Recognition of an ArsR family regulator by a nanobody

A largely helical surface that mixes nonpolar side chains with polar and charged ones poses a double problem: a binder must cover the greasy patches while replacing the hydrogen bonds that neighboring groups make with water. Here the surface belongs to an ArsR family transcriptional regulator from Nitrososphaerota, and the binder is a nanobody. All structures and binding outcomes below come from computation, and none from experiment.

Target sequence: MNEDFDKRQMMDVLVDPNVSVILSELEDGEKDSIYLTKKLQISEDEIKSRLSYVTEHGFVIVRQDGKSTSFSVDRDKLNKIMESDENFASVVDGLTELDQFLN

Starting nanobody: QVQLQESGGGLVQAGGSLRLSCAASERDSSILFRGWYRQAPGKEREFVATISRFGGTKYADSVKGRFTISRDNAKNTVYLQMNSLKPEDTAVYYCAANGYSGGVTFSYWGQGTQVTVSS

Co-folded model of the target and the binder:
């Protein structure tokens, strides 16, 4: 069952700076390991390690083609978990109050 | 501290188009949604459009098919393309960034930009 994970823990991981910096590079599409290691100045093993939880649960997809490794995100899965968070329901449904400046 | 700066508002004839921009002063890994809201005189603020960091979009029914939200991550900027404008679109348009940290949601807001659609 793909939803046997703690959704609160997943949300915390998605905004963890060590994870999120890699996810930011994947927002516009798949990237290979050469690009990510050069851009982020971390090894491929470190990238895999930081992404292990989100990969285990299918939010990040690792594709191996010979020596070439690439990373992408499952956009539909990510959007579903963010939209299902009760704290964000009003944003997605369009019911947001302007007096919420950093309460 | 993320600061949001709107631009692109103004006066336009009905049926015309405008493109609003919202530049963020920096990236924030806690921000999950960026969007637009509007408030006309004497009316409550209403949601217009939102885009998630992973590209999911939602629109208010009143603007579907006429407005398009998009982003340019390299510039930390979100856009609202407004086509087929009507007088009822007249409002102050606010951009917003909605985030999550430690189990709690929060928001940053711009100062607003006036859009006036004349008949």
């Amino acid at each position: 069952m793909n939803e046997d994970f703690d959704k609160r823990q997943m949300m915390d991981v998605l905004v963890d700076p060590n994870v999120s910096v890699i996810l930011s590079e994947l927002e516009d599409g798949e990237k290979d390991s050469i690009y990510l290691t050069k851009k982020l100045q971390i090894s491929e093993d470190e990238i895999k390690s930081r992404l292990s939880y989100v990969t285990e649960h299918g939010f990040v997809i690792v594709r191996q083609d010979g020596k070439s490794t690439s990373f992408s995100v499952d956009r539909d899965k990510l959007n579903k978990i963010m939209e299902s968070d009760e704290n964000f329901a009003s944003v997605v449904d369009g019911l947001t109050e302007l007096d919420q400046f950093l309460n | 501290q993320v600061q949001l700066q709107e631009s692109g508002g103004g006066l336009v004839q009905a049926g015309g188009s405008l493109r609003l921009s919202c530049a963020a002063s920096e990236r924030d890994s806690s921000i999950l949604f960026r969007g637009w809201y509007r408030q006309a005189p004497g009316k409550e603020r209403e949601f217009v459009a939102t885009i998630s960091r992973f590209g999911g979009t939602k629109y208010a029914d009143s603007v579907k098919g006429r407005f398009t939200i998009s982003r340019d991550n390299a510039k930390n900027t979100v856009y609202l393309q407004m086509n087929s404008l009507k007088p009822e679109d007249t409002a102050v348009y606010y951009c917003a960034a909605n985030g999550y940290s430690g189990g709690v949601t929060f928001s940053y807001w711009g100062q607003g930009t006036q859009v006036t659609v004349s008949s």

Numbering is sequential along each chain and follows no antibody scheme. Each step mutates the best design so far and is compared with it, and only improvements carry forward.

1. Leu32Phe in CDR1 and Gly56Ser in CDR2 decrease predicted affinity. The ring at 32 keeps leucine's contacts with target Val15, Met82 and Phe88 and adds Met11 and Leu14, while the serine hydrogen-bonds to target Glu83. Losses elsewhere, including the salt bridge from binder Arg45 to target Asp99, may outweigh these gains.

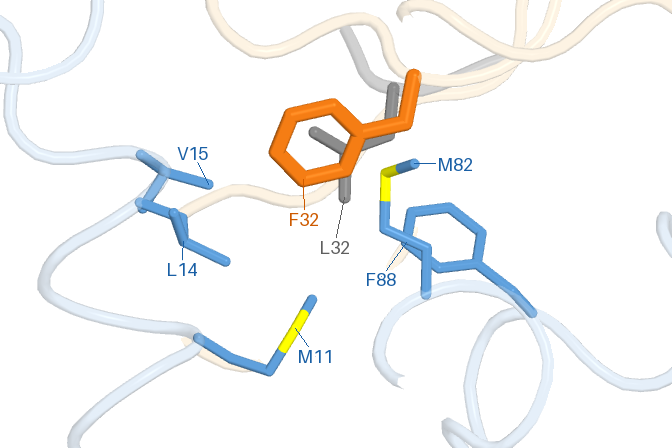
Leu32Phe, with the old side chain gray, the new one orange, and target Met11, Leu14, Val15, Met82 and Phe88 blue. Only one of the repeated predictions is pictured each time, with dashes for its possible hydrogen bonds; only those that persist from model to model count as bonds in the text.

2. Leu32Trp with Phe54Leu in CDR2 gives a far poorer predicted binder, for which no reliable complex emerges. Binder Phe54 ordinarily lies against target Leu23, Glu27, Leu78 and Met82. Leucine may underfill that space, or tryptophan may crowd the adjoining patch.

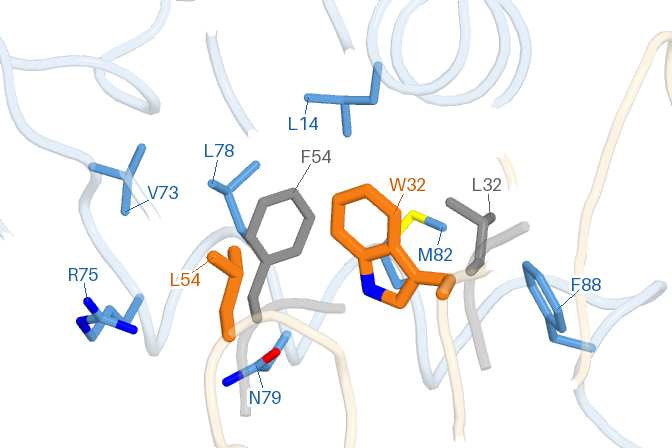
Phe54Leu and Leu32Trp with target Leu78, Met82 and Phe88.

3. Gly56Ser, together with Asn98Phe and Phe106Tyr in CDR3, increases predicted affinity, and all three are kept. Where asparagine touches only target Val91, the new phenylalanine also reaches target Phe88, Leu98 and Phe101. The serine again bonds to target Glu83, and the tyrosine only grazes the surface. Covering the nonpolar cluster is a plausible source of the gain, though its effect is not isolated.

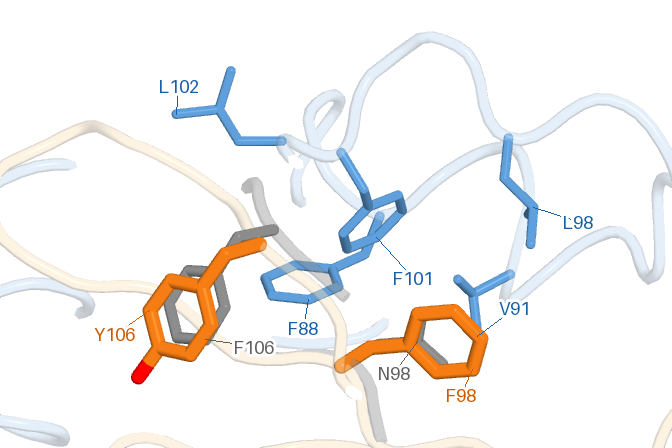
Asn98Phe and Phe106Tyr with target Phe88, Val91, Leu98, Phe101 and Leu102.

4. With Arg27Glu in CDR1 and Tyr100Asn and Ser107Thr in CDR3, predicted affinity decreases sharply. Position 27 loses target Ser24. Position 100 gives up target Met11, Asp12 and Val15, keeping Phe88 and gaining a hydrogen bond to Asp85. Position 107 loses its backbone bond to target Leu102. Any of these could matter, as could reversing a charge near an acidic surface.

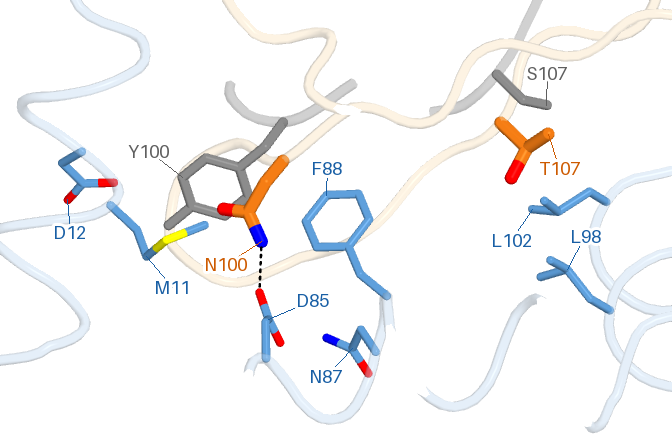
Tyr100Asn and Ser107Thr with target Asp12, Asp85, Phe88 and Leu102.

5. Ser52Phe in CDR2, with Phe98Val and Thr105Leu in CDR3, makes a poorer predicted binder. Position 52 trades a hydrogen bond to target Asn79 for packing against Met82 and Glu83. Valine reaches only target Val91, and position 105 loses its bonds to the backbone of target Gln100 and Leu102. The new packing apparently cannot repay these losses.

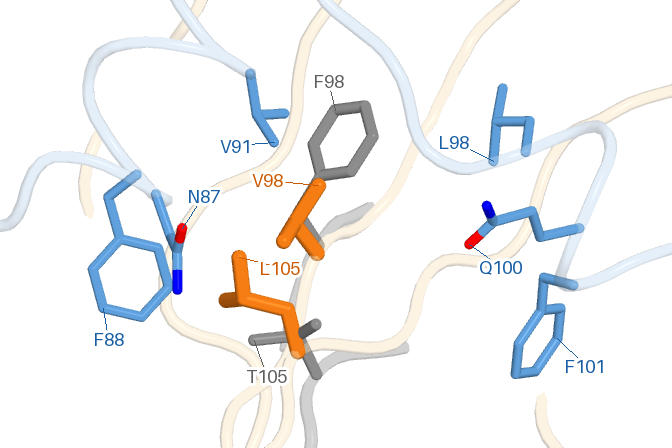
Thr105Leu and Phe98Val with target Phe88, Val91, Gln100 and Phe101.

6. Ser30Gly in CDR1, Phe54Thr and Tyr100Trp greatly decrease predicted affinity. The nanobody cannot be placed with confidence, so its new contacts are unknown. Glycine removes a side chain that touches target Val15, threonine is probably too small to span target Val73, Leu78 and Met82, and tryptophan may need more room than tyrosine.

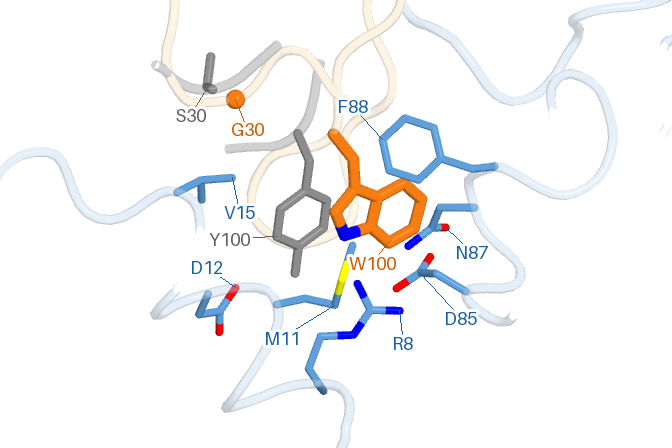
Tyr100Trp and Ser30Gly, laid onto the earlier design's pose, with target Met11, Asp12, Val15 and Phe88.

7. Combining Phe54Leu, Phe98Ile and Tyr106Leu yields a much poorer predicted binder with no dependable binding geometry. Rings disappear from two nonpolar patches at once, around target Leu78 and around target Phe88. These changes seem likelier causes than the one at 106, which scarcely meets the target.

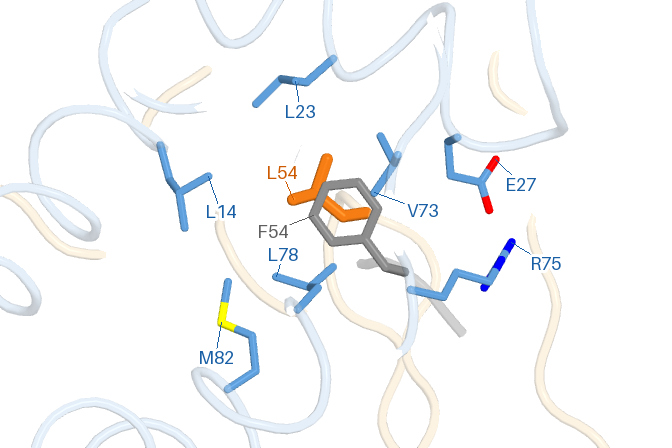
Phe54Leu with target Leu23, Val73, Leu78 and Met82.

8. After Leu32Gln and Phe54His, predicted affinity decreases steeply, and the complex is again uncertain. Both original side chains rest on target Met82. Their replacements are broadly similar in size but polar, which suggests a cost for stripping water from them against a greasy surface.

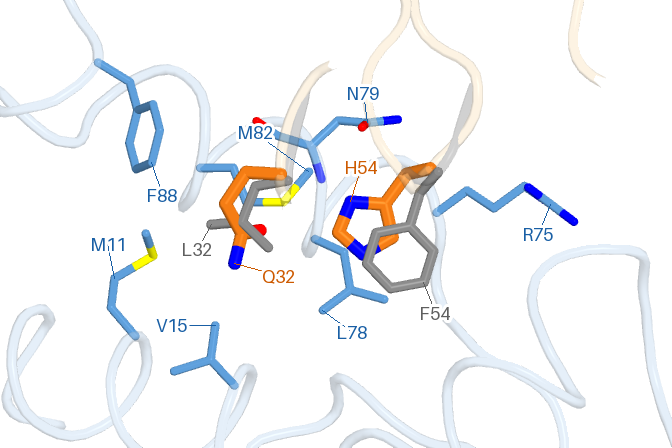
Phe54His and Leu32Gln, superimposed on the earlier design's pose, with target Val15, Leu78, Met82 and Phe88.

9. Arg27Ser and Tyr100Phe produce a poorer predicted binder. Phenylalanine still lies against target Met11, Asp12 and Phe88, but lacks the hydroxyl to bond with Asp12 and exchanges Val15 for Arg8. Serine loses arginine's contact with target Ser24, and binder Asn73 no longer bonds to target Asp28. Either mutation could be responsible.

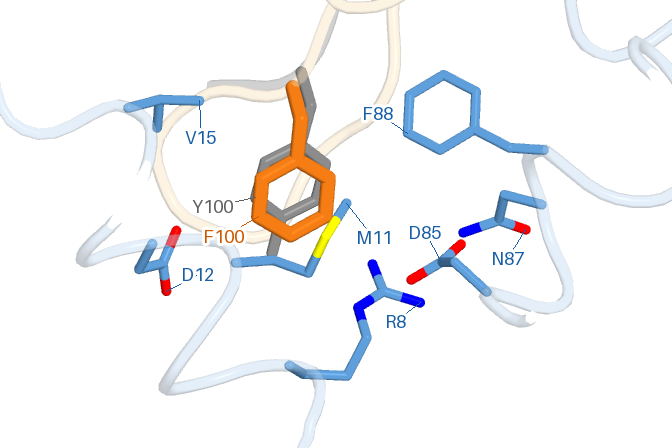
Tyr100Phe with target Arg8, Met11, Asp12 and Phe88.

10. Ser52His, Arg53Thr and Phe54Tyr, all in CDR2, cause a large decrease in predicted affinity and leave no trustworthy model of the complex. Binder Arg53 normally hydrogen-bonds to target Leu14, Ser20 and Ser24 and pairs with target Glu27. Threonine has neither that reach nor that charge. Its enlarged neighbors may also disturb the loop's bonds to target Asn79.

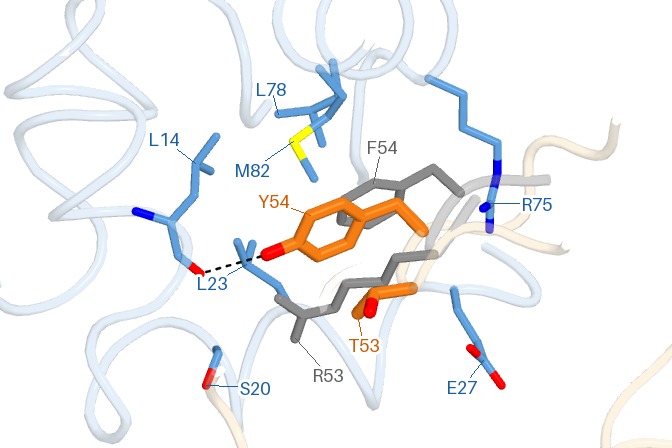
Phe54Tyr and Arg53Thr with target Ser20, Glu27, Leu78 and Met82.

11. Phe98Leu, Tyr106Phe and Ser107Thr leave predicted affinity about the same and are not adopted. Leucine retains target Phe88 and Val91, perhaps the essential part of that cluster. Position 106 has little contact to lose, and the backbone bond from 107 to target Leu102 appears dispensable. Ser107Thr alone is thus an unlikely explanation for step 4.

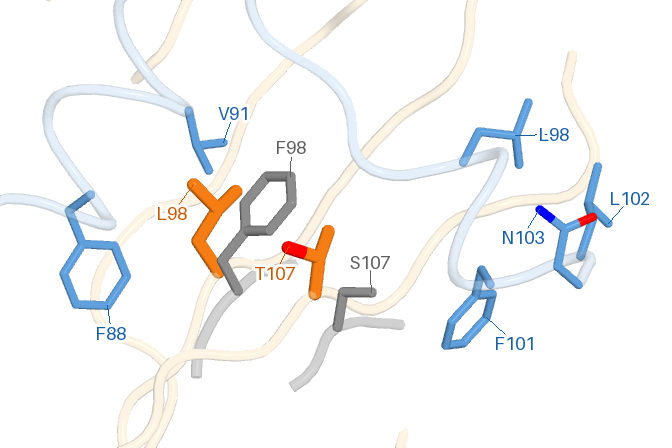
Phe98Leu and Ser107Thr with target Phe88, Val91, Phe101 and Leu102.

12. Ser56Asn and Tyr100Asp give a roughly equivalent predicted binder, so the step 3 design stays. Asparagine bonds to target Asn79 and Glu83. Aspartate sheds much of tyrosine's packing and approaches the like charges of target Asp12 and Asp85, but forms a salt bridge with target Arg8. Binder Arg71 also pairs with target Asp28, and these effects may cancel.

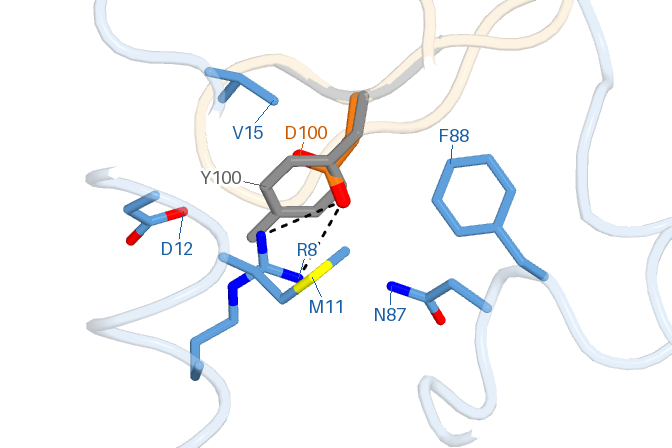
Tyr100Asp with target Arg8, Asp12 and Phe88.

13. With Lys58Phe in CDR2 and Phe98Trp, predicted affinity decreases. The ring at 58 keeps target Val92 but also abuts Glu83, a poor partner for a nonpolar group. Tryptophan loses target Leu98, and binder Thr105 and Ser107 lose their packing against target Phe101, hinting that the larger ring disrupts the local fit.

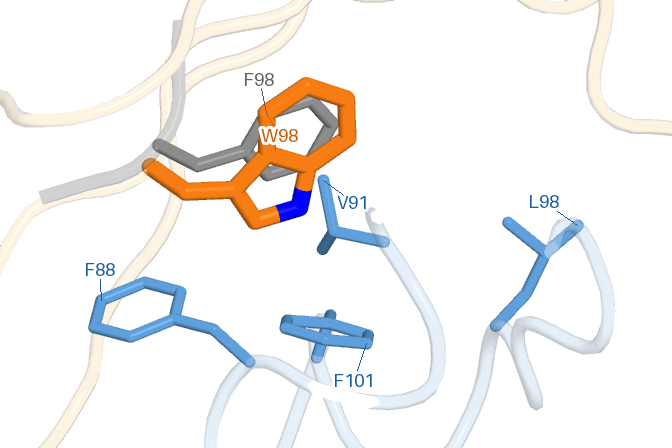
Phe98Trp with target Phe88, Val91, Leu98 and Phe101.

14. Leu32Phe and Phe33Tyr in CDR1 make a better predicted binder, which becomes the best design so far. Both positions keep their target partners: Val15, Met82 and Phe88 for 32, and Met82, Phe88, Val91 and Val92 for 33. Binder Arg27 gains a bond to the backbone of target Ser24, while binder Tyr100 loses its bond to target Asp12. These contacts do not clearly explain the gain, and step 1 shows that Leu32Phe does not guarantee one.

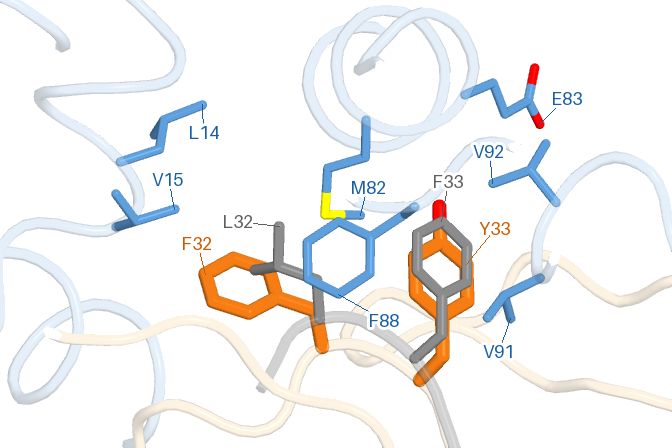
Phe33Tyr and Leu32Phe with target Val15, Met82, Phe88, Val91 and Val92.

15. Ser29Thr in CDR1 and Arg53Tyr decrease predicted affinity by a wide margin. Both new residues touch target Ser20, but neither keeps its predecessor's hydrogen bonding to it, and the salt bridge to target Glu27 disappears. As in step 10, losing the arginine's polar network is a likely cause.

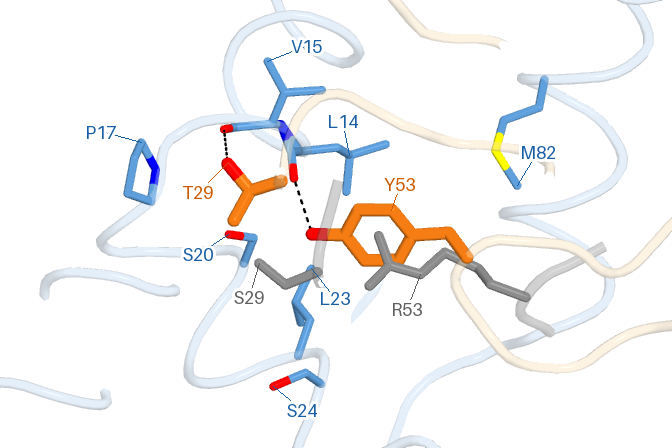
Arg53Tyr and Ser29Thr with target Pro17, Ser20, Leu23 and Ser24.

16. Phe32Trp, Phe54Thr and Tyr100Gln result in a far poorer predicted binder whose placement is unresolved. The rings being replaced cover target Val15, Leu78, Met82 and Phe88 between them. Every variant lacking binder Phe54 has fared this way, which implicates that ring, although it never changes alone.

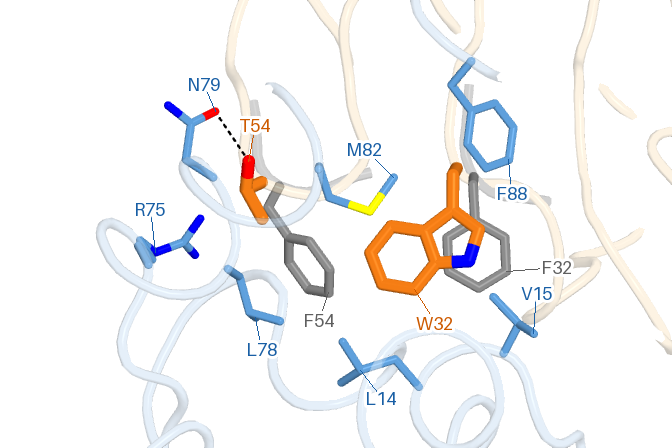
Phe54Thr and Phe32Trp with target Val15, Leu78, Met82 and Phe88.

17. Ser30Asn and Tyr100Ala increase predicted affinity, and both are retained. Whereas serine only brushes target Ser20, asparagine bonds to the backbone of target Val15. Alanine still touches target Val15 and Phe88. Binder Gly102 gains a backbone bond to target Val15, and binder Phe32 reaches target Leu14. Removing the bulky ring may let both loops settle closer.

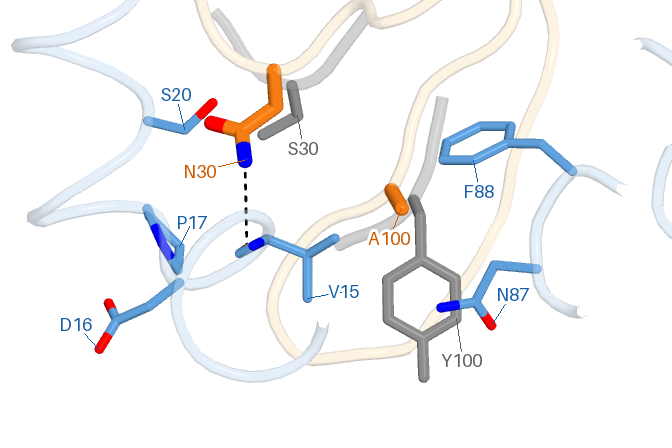
Tyr100Ala and Ser30Asn with target Val15, Ser20 and Phe88.

The step 17 design is the best overall and a far better predicted binder than the start. It carries Ser30Asn, Leu32Phe, Phe33Tyr, Gly56Ser, Asn98Phe, Tyr100Ala and Phe106Tyr, and its interface is predicted with confidence.

Final sequence: QVQLQESGGGLVQAGGSLRLSCAASERDSNIFYRGWYRQAPGKEREFVATISRFGSTKYADSVKGRFTISRDNAKNTVYLQMNSLKPEDTAVYYCAAFGASGGVTYSYWGQGTQVTVSS

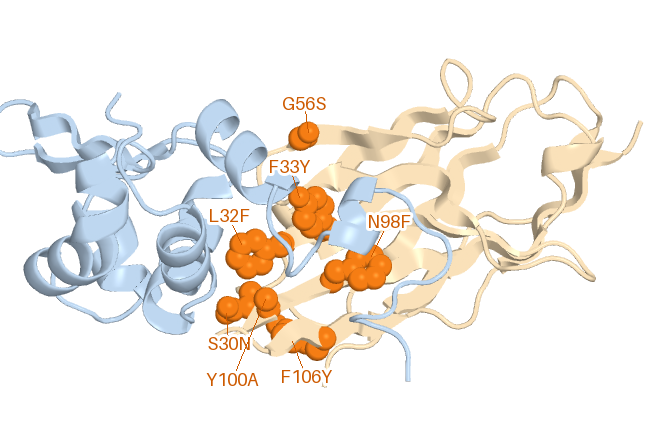
The final complex, with the target pale blue, the binder pale orange, and side chains that differ from the start as orange spheres.

The predictions favor a nonpolar center bordered by matched polar contacts, though each position's role is inferred from grouped mutations. Binder Phe54 covers target Leu23, Val73, Leu78 and Met82, while binder Phe32 and Tyr33 span target Met82 and Phe88. Binder position 98 suits phenylalanine or leucine, either of which reaches target Phe88 and Val91. At the border, the favored binder residues are Arg53 and Arg27, facing target Ser20, Ser24 and Glu27, and small polar side chains at 52 and 56 beside target Asn79. Position 100 needs no ring: alanine there, with asparagine at 30, accompanies new bonds to the backbone of target Val15. The predictions argue against replacing binder Phe54, Arg53 or Arg27, against tryptophan or glutamine at 32, and against valine, isoleucine or tryptophan at 98.